# Minibinder design review: an LprI family lysozyme inhibitor

The target is a lysozyme inhibitor LprI family protein from an unclassified Microbulbifer, possibly a single domain of it.

Target sequence: MRNIFLVLFFLSGVVFASEEGGACSGMEHSGDLLCKGDTFVKPCDLGSNWGVTGCNYLRIVEAESELSSIYEKVLTQIENNESASKAKNEFMSAQEKWIEFKDSTCLFMDKSSIARGEWNEQYCILQMTKSRMEALKSYLAHLESLKCGSLECHKSAQW

Starting binder: MFFFPNNRLFREFLEELREELKKDEDAHENVARSFVKAIIELRKKYFGSEDTEELEEYFEEFF

Predicted complex (target, then binder):
């Protein structure tokens, strides 16, 4: 075992939890990095290439999680609406095809050297995912308006 | 089931990290290791343990 790793564990003050707990459970400090809740959140402040790349990947994971949550809400509203439920398969298929489109589009931008600076594959994925979230939020708002029972709400449910 | 997590992007991040650790005279390997573990745990939290099995194997080979 390397002595450097042992010294860092002593400074954290909790020897066991950093290896067996949650994301950063048991680590209050590691150099300049802080554990907040159960998430290690300071890679964007490191200023290194790997720190920036890791931070951007973390942003993508968070955006994909949020998109997944919104997708499930829309799917639930579709299933609970007699008219919309007839198009459930088309909605699911559209999302699957969007994922393929996003991945192919962003890989093309990366491999073609068109993406420079901020327009790398990670940025492309993040922006497309945020744009898709806005579309799904619009679907969700429309479907939720069908429950309000007013004539104006019924007119807004037109697709 | 969706294919939200992009394992290729995670592997590319790890390869970039490996190259930087080779060059870094003030190596922050323990910090980098903790950060990678945090990403894997975050993916488990959002997408489940099946999502991360391949990444965990790759992580063991990397460190």
């Amino acid at each position: 075992m390397r002595n450097i790793f042992l010294v860092l564990f002593f400074l954290s003050g909790v020897v066991f939890a950093s290896e067996e707990g949650g994301a950063c459970s048991g680590m209050e400090h590691s150099g300049d990095l802080l554990c907040k809740g159960d998430t290690f959140v300071k890679p964007c402040d490191l200023g290194s290439n790997w720190g920036v790349t890791g931070c951007n990947y973390l942003r993508i994971v968070e955006a994909e999680s949020e998109l997944s949550s919104i997708y499930e809400k829309v799917l639930t509203q579709i299933e609970n609406n007699e008219s919309a439920s007839k198009a459930k398969n088309e909605f699911m298929s559209a999302q699957e095809k969007w994922i393929e489109f996003k991945d192919s589009t962003c890989l093309f931008m990366d491999k073609s050297s068109i993406a420079r600076g901020e327009w790398n594959e990670q940025y492309c994925i993040l922006q497309m995912t945020k744009s898709r979230m806005e579309a799904l939020k619009s679907y969700l708002a429309h479907l939720e308006s069908l429950k309000c029972g007013s004539l104006e709400c019924h007119k807004s449910a037109q697709w | 089931m969706f294919f939200f997590p992009n394992n290729r992007l995670f592997r590319e991040f790890l390869e970039e990290l490996r190259e930087e650790l080779k060059k870094d005279e003030d190596a922050h390997e323990n910090v980098a290791r903790s950060f990678v573990k945090a990403i894997i745990e975050l993916r488990k939290k959002y997408f489940g343990s099946e999502d991360t099995e391949e990444l965990e194997e790759y992580f063991e080979e990397f460190f």

All structures and effects on binding here are a prediction model's plausible guesses, and none has been measured.

1. The first trial makes binder swaps F4L, E12D and F13Y. F4 lies against target E64, L67 and S68, E12 near the like-charged E121, and F13 against W50, T53 and G54. The score is essentially unchanged, so the starting design stays. The pose shifts: Y13 adds a hydrogen bond to the target's W50 backbone, L4 keeps only E64, and D12 still faces E121. Gains and losses may cancel.

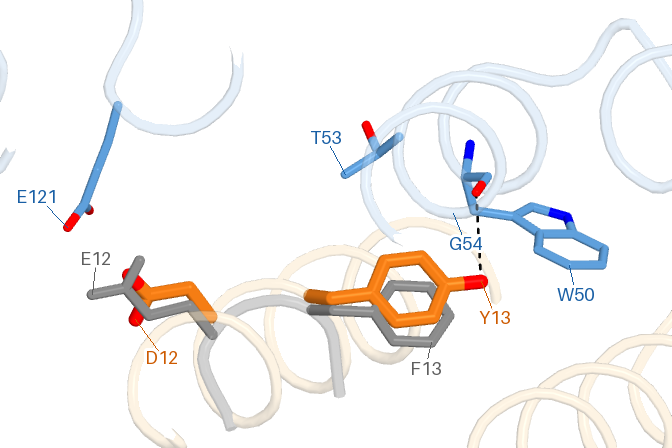
F13Y and E12D near target W50, T53, G54 and E121, with old side chains gray, new ones orange and target residues blue. In every panel, a dashed line is a polar contact in that particular model; a bond that most other predictions lack is treated as absent in the text.

2. F4L returns with N6D, V31P and A38L. Besides F4's contacts, the binder's loop residue N6 grazes target Y57, E64, D103 and I125, while V31 and A38 have no stable partners. The variant is inferior by the score and is dropped. It has no reliable pose; proline may disrupt helix 2, or aspartate may repel the target's acidic residues.

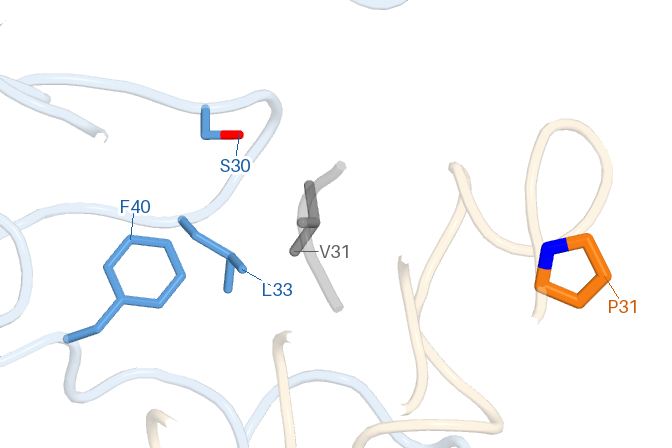
V31P, overlaid on the earlier pose, with target S30, L33 and F40.

3. F2W enlarges a binder loop residue that just brushes target I99. Expected affinity hardly changes, and F2 stays. Although the pose shifts, W2 also only brushes I99, so the larger ring apparently finds nothing more to cover.

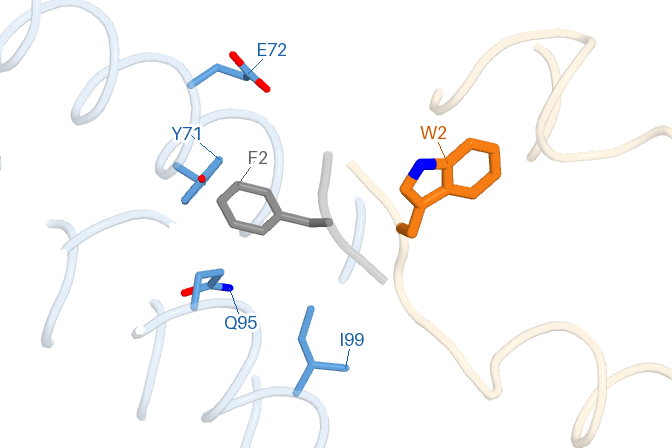
F2W with target Y71, E72, Q95 and I99.

4. The binder takes F2M, R8V, E29K and S34K. F2 grazes target I99 and R8 forms a salt bridge with E121; the other two lack steady contacts. The set is expected to reduce affinity and is discarded. No dependable pose emerges, perhaps because valine cannot pair with E121, though no swap is isolated.

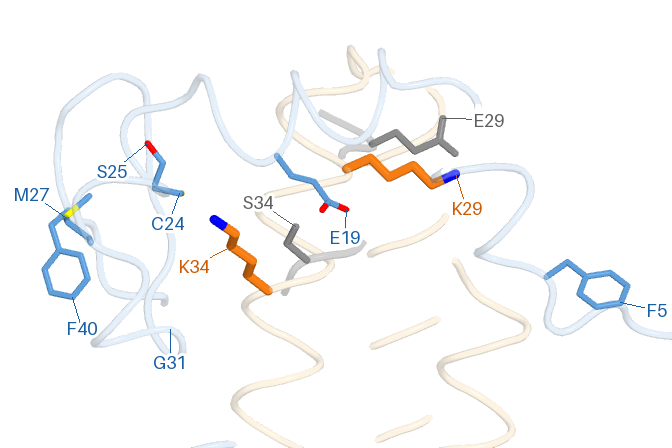
S34K and E29K with target residues including E19, M27 and F40.

5. L17R replaces a leucine in binder helix 1 that rests on target W50. By the score this is inferior, and L17 remains. The binder cannot be placed with confidence, suggesting that a long, charged side chain substitutes poorly for nonpolar packing here.

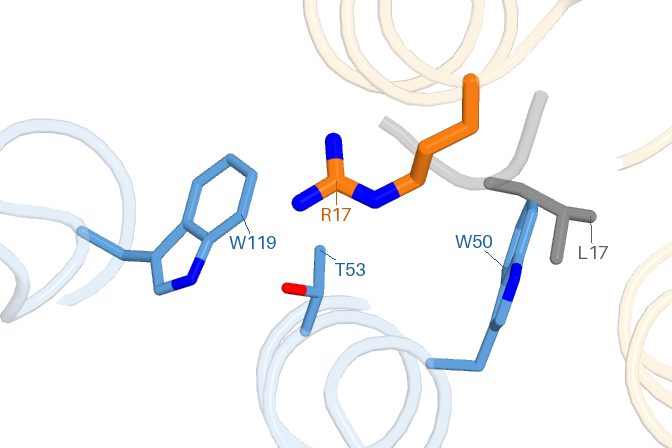
L17R with target W50, T53 and W119.

6. I39V shortens a residue in binder helix 2 that sits against target Y57. The swap is expected to reduce affinity and is not kept. The pose becomes uncertain, so even one methyl group may matter to this fit.

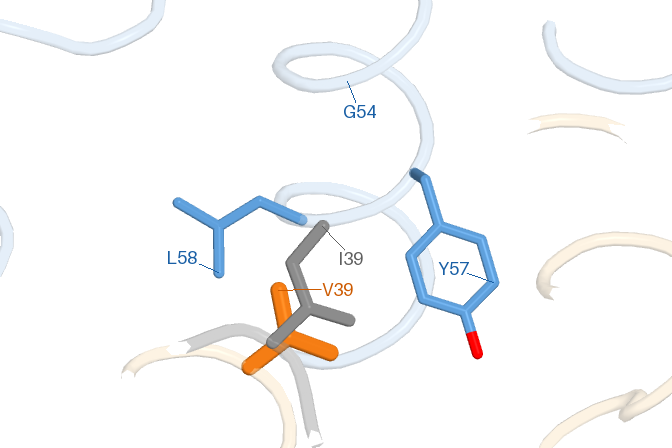
I39V with target G54, Y57 and L58.

7. I39L comes with K45N and F47M. Binder I39 meets target Y57, F47 covers E64 and S65, and K45 has no lasting contact. The combination is inferior by the score and is set aside. Its pose is unreliable. Together with trial 6, this suggests that isoleucine's shape matters, although the other swaps could contribute.

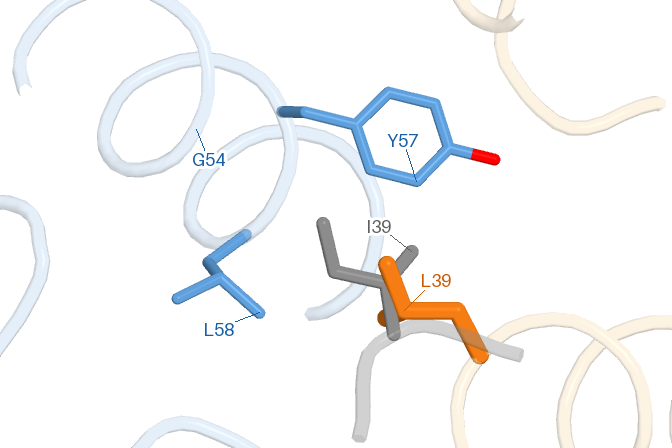
I39L with target G54, Y57 and L58.

8. A38H replaces an alanine in binder helix 2 that has no steady target contact. It is superior by the score and becomes the best design so far. H38 reaches target D32, probably extending the interface with a polar ring that suits an acidic neighbor.

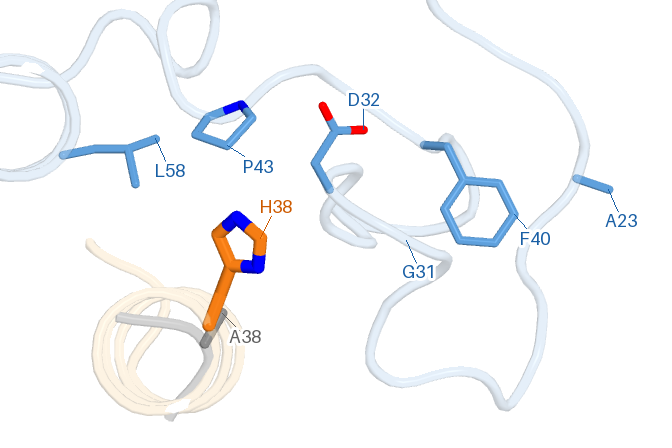
A38H with target residues including D32, P43 and L58.

9. F63L changes the binder's last residue, which has no stable partner on the target. The score stays about level, and the swap is left out. L63 makes no steady contact either, as expected away from the interface.

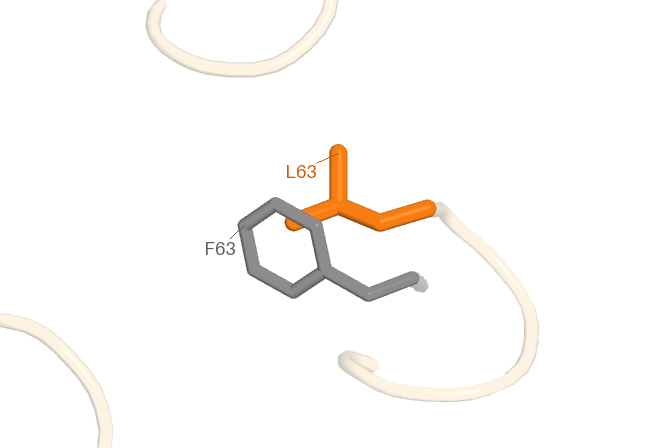
F63L, with no target residue close enough to draw.

10. Next come F3R, S34A and F47L. In the best design so far, binder F3 lies on target L67, S68, Y71, Q95 and I99, S34 grazes E28 and L34, and F47 covers E64 and S65. These swaps are expected to reduce affinity and are dropped. R3 and A34 lose contact, L47 only skims target E64 and S68, and binder L9 leaves E121. Lost aromatic packing is a plausible cause.

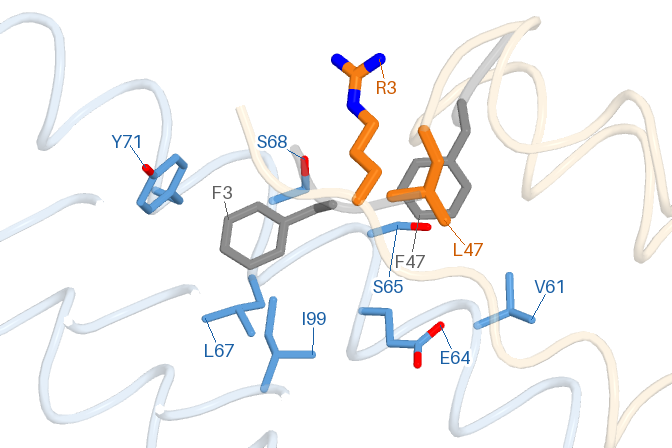
F3R and F47L with target residues including E64, S65, Y71 and I99.

11. This trial combines D26G, V31F, F35Y and Y46K. Binder D26 has no steady partner; V31 touches target K36 and L46; F35 sits among L34, P43, L46, W50, G51 and G54; and Y46 meets V61 and S65. The result is superior by the score, and all four carry forward. F31 adds target L34, C35, V41 and W50, Y35 hydrogen-bonds to the P43 and C55 backbones, and K46 forms a salt bridge with E62. Binder H38 and L42 also gain contacts. Broader packing and new polar pairings probably share the credit.

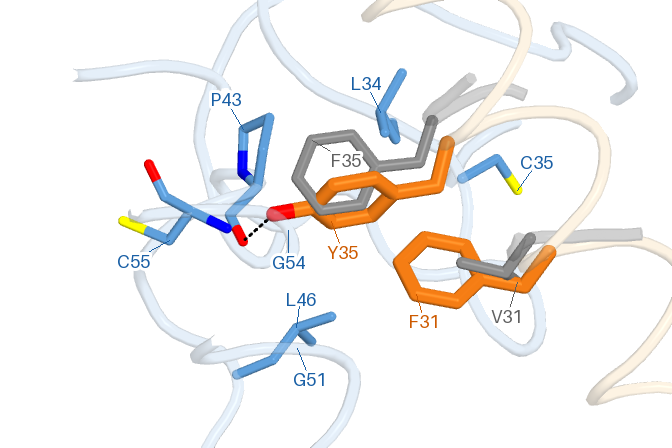
F35Y and V31F with target residues including L34, P43, L46 and C55.

12. The binder takes F2R, S34A, Y35F and V36A. F2 now rests on target E96 and I99, S34 grazes E28 and L34, Y35 makes its backbone bonds, and V36 has no steady contact. The variant is far inferior by the score and is discarded. A34 meets target E28, but R2 disengages, F35 loses the hydrogen bonds and L58, and binder L9, H38 and L42 shed contacts. The missing hydroxyl is a likely, though unisolated, cause.

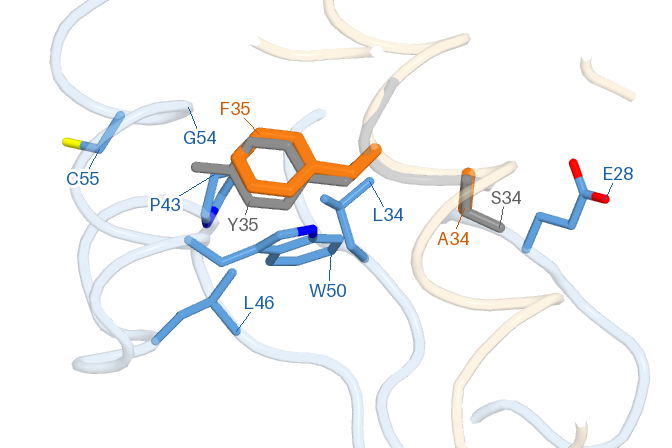
Y35F and S34A with target residues including E28, P43 and C55.

13. F10V, E16T, F31W and R43Y all alter binder contact residues. F10 touches target Y57, E16 hydrogen-bonds to T53, F31 fills the patch around L34 and W50, and R43 bonds to Y57 and touches V61. The set is expected to reduce affinity sharply and is dropped. Without a trustworthy pose the cause is unclear; tryptophan may crowd its site, or the shorter residues may miss their partners.

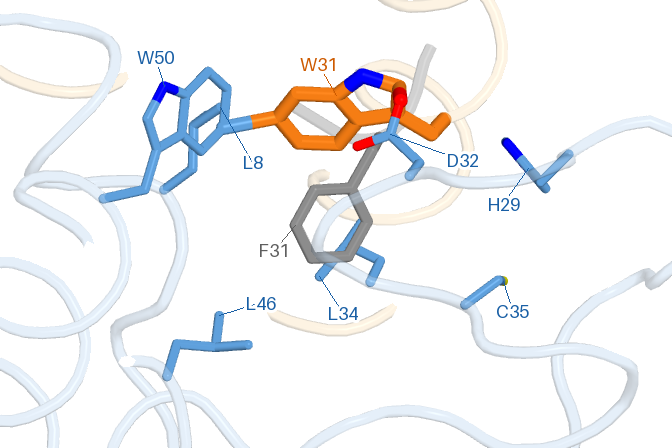
F31W with target residues including L34, C35, L46 and W50.

14. E25P and A27F alter a binder loop and E53K alters helix 3, all at positions without steady target contact. By the score the variant is far inferior, and none is kept. No reliable pose is found. Contacts do not explain this, though the loop swaps might disturb how the helices sit together.

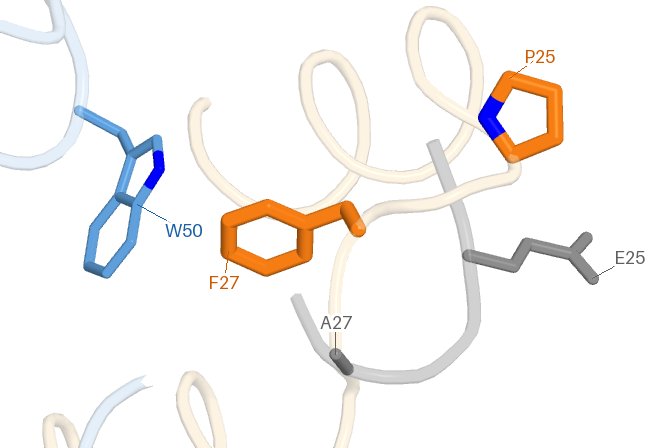
A27F and E25P, overlaid on the earlier pose, with target W50.

15. F2I, L17V and S34A change binder residues that respectively touch target E96 and I99, rest on W50, and graze E28 and L34. They are expected to reduce affinity greatly and are left behind. The pose shifts, all three lose contact, and binder L9, Y35 and H38 lose some packing. As in trial 5, leucine's fit against W50 may matter.

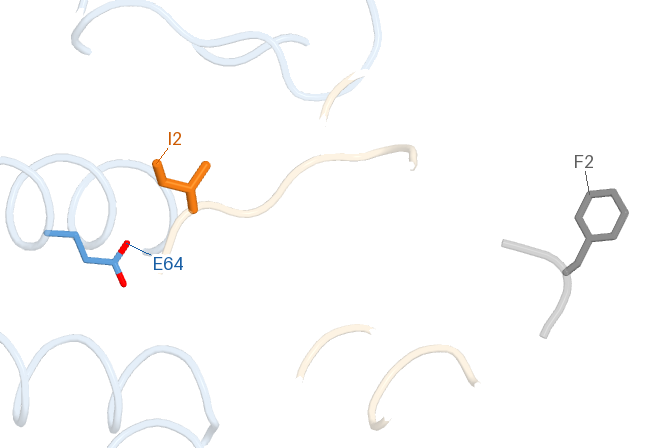
F2I, with the old binder overlaid on the new pose, and target E64.

16. S34A now joins L42V and R43A in binder helix 2. S34 grazes target E28 and L34, L42 touches V61 and E62, and R43 lies on Y57 and V61, hydrogen-bonding to Y57. This variant is far superior by the score and becomes the best design so far. A34 skims target L34, V42 meets L58, and A43 just reaches V61. Elsewhere, binder F4 gains target L67, N6 a backbone hydrogen bond with Y57, and R8 a salt bridge with D103, while Y35 loses L58. Smaller side chains may let the binder's N-terminal region settle closer.

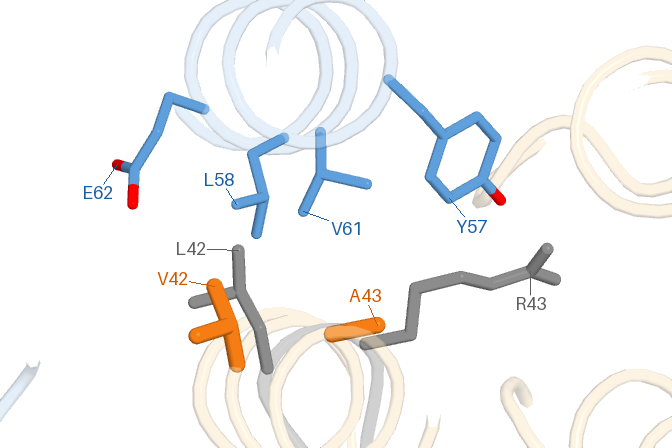
L42V and R43A with target Y57, L58, V61 and E62.

17. E12Y removes the binder's negative charge beside target E121. The swap is expected to reduce affinity substantially, so E12 stays. Y12 finds no steady partner and binder F4 loses target L67, although F2 gains S68 and both A43 and K46 meet V61. These changes do not readily explain so large a loss.

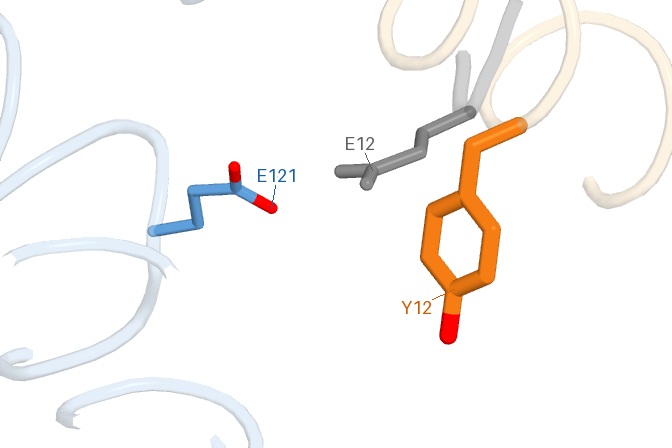
E12Y with target E121.

18. F3M replaces a binder ring lying on target E96 and I99. Predicted affinity is about the same, and F3 is retained. M3 has no stable contact and binder R8 loses its bridge to target D103, suggesting that neither interaction is essential.

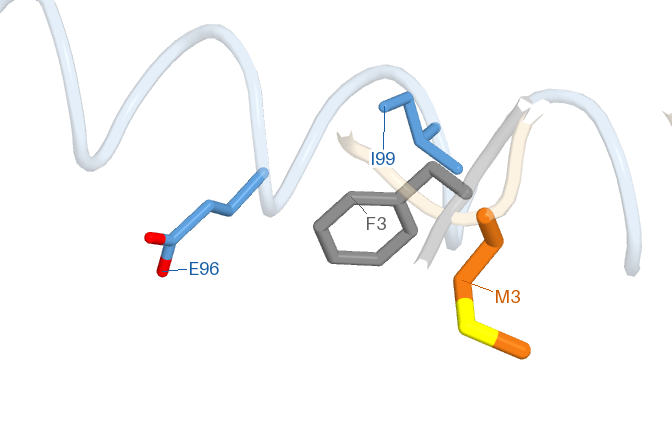
F3M with target E96 and I99.

The best design overall comes from trial 16 and carries D26G, V31F, S34A, F35Y, A38H, L42V, R43A and Y46K. It is far superior to the start by the score, with a confidently predicted interface.

Final binder: MFFFPNNRLFREFLEELREELKKDEGAHENFARAYVKHIIEVAKKKFGSEDTEELEEYFEEFF

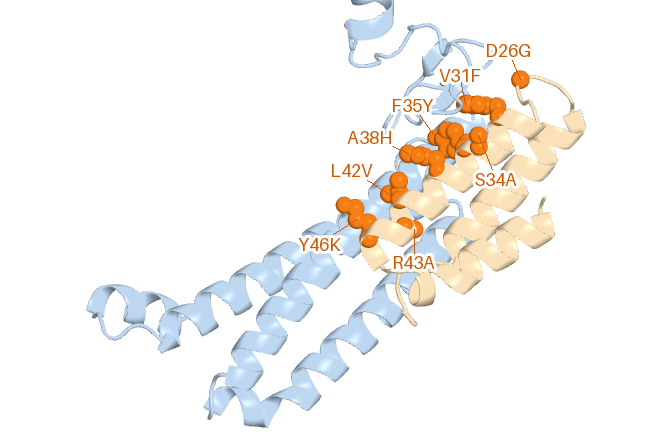
The final complex, with the target pale blue, the binder pale orange and side chains that differ from the start as orange spheres.

The predictions favor a nonpolar binder face over target W50, G54, Y57 and L58, built from L9, F10, F13, L17 and I39. Beside it they favor aromatic F31 and Y35, with the latter's hydroxyl able to reach the target backbone, and H38 against target D32. Positive binder residues R8 and K46 pair with target E121 and E62, while smaller side chains at binder positions 34, 42 and 43 are favored as a group. In the binder, the predictions argue against arginine at 17, shortening I39, and replacing E12 with tyrosine despite its apparent charge clash. Less certainly, they also discourage proline in helix 2 or the loop before it.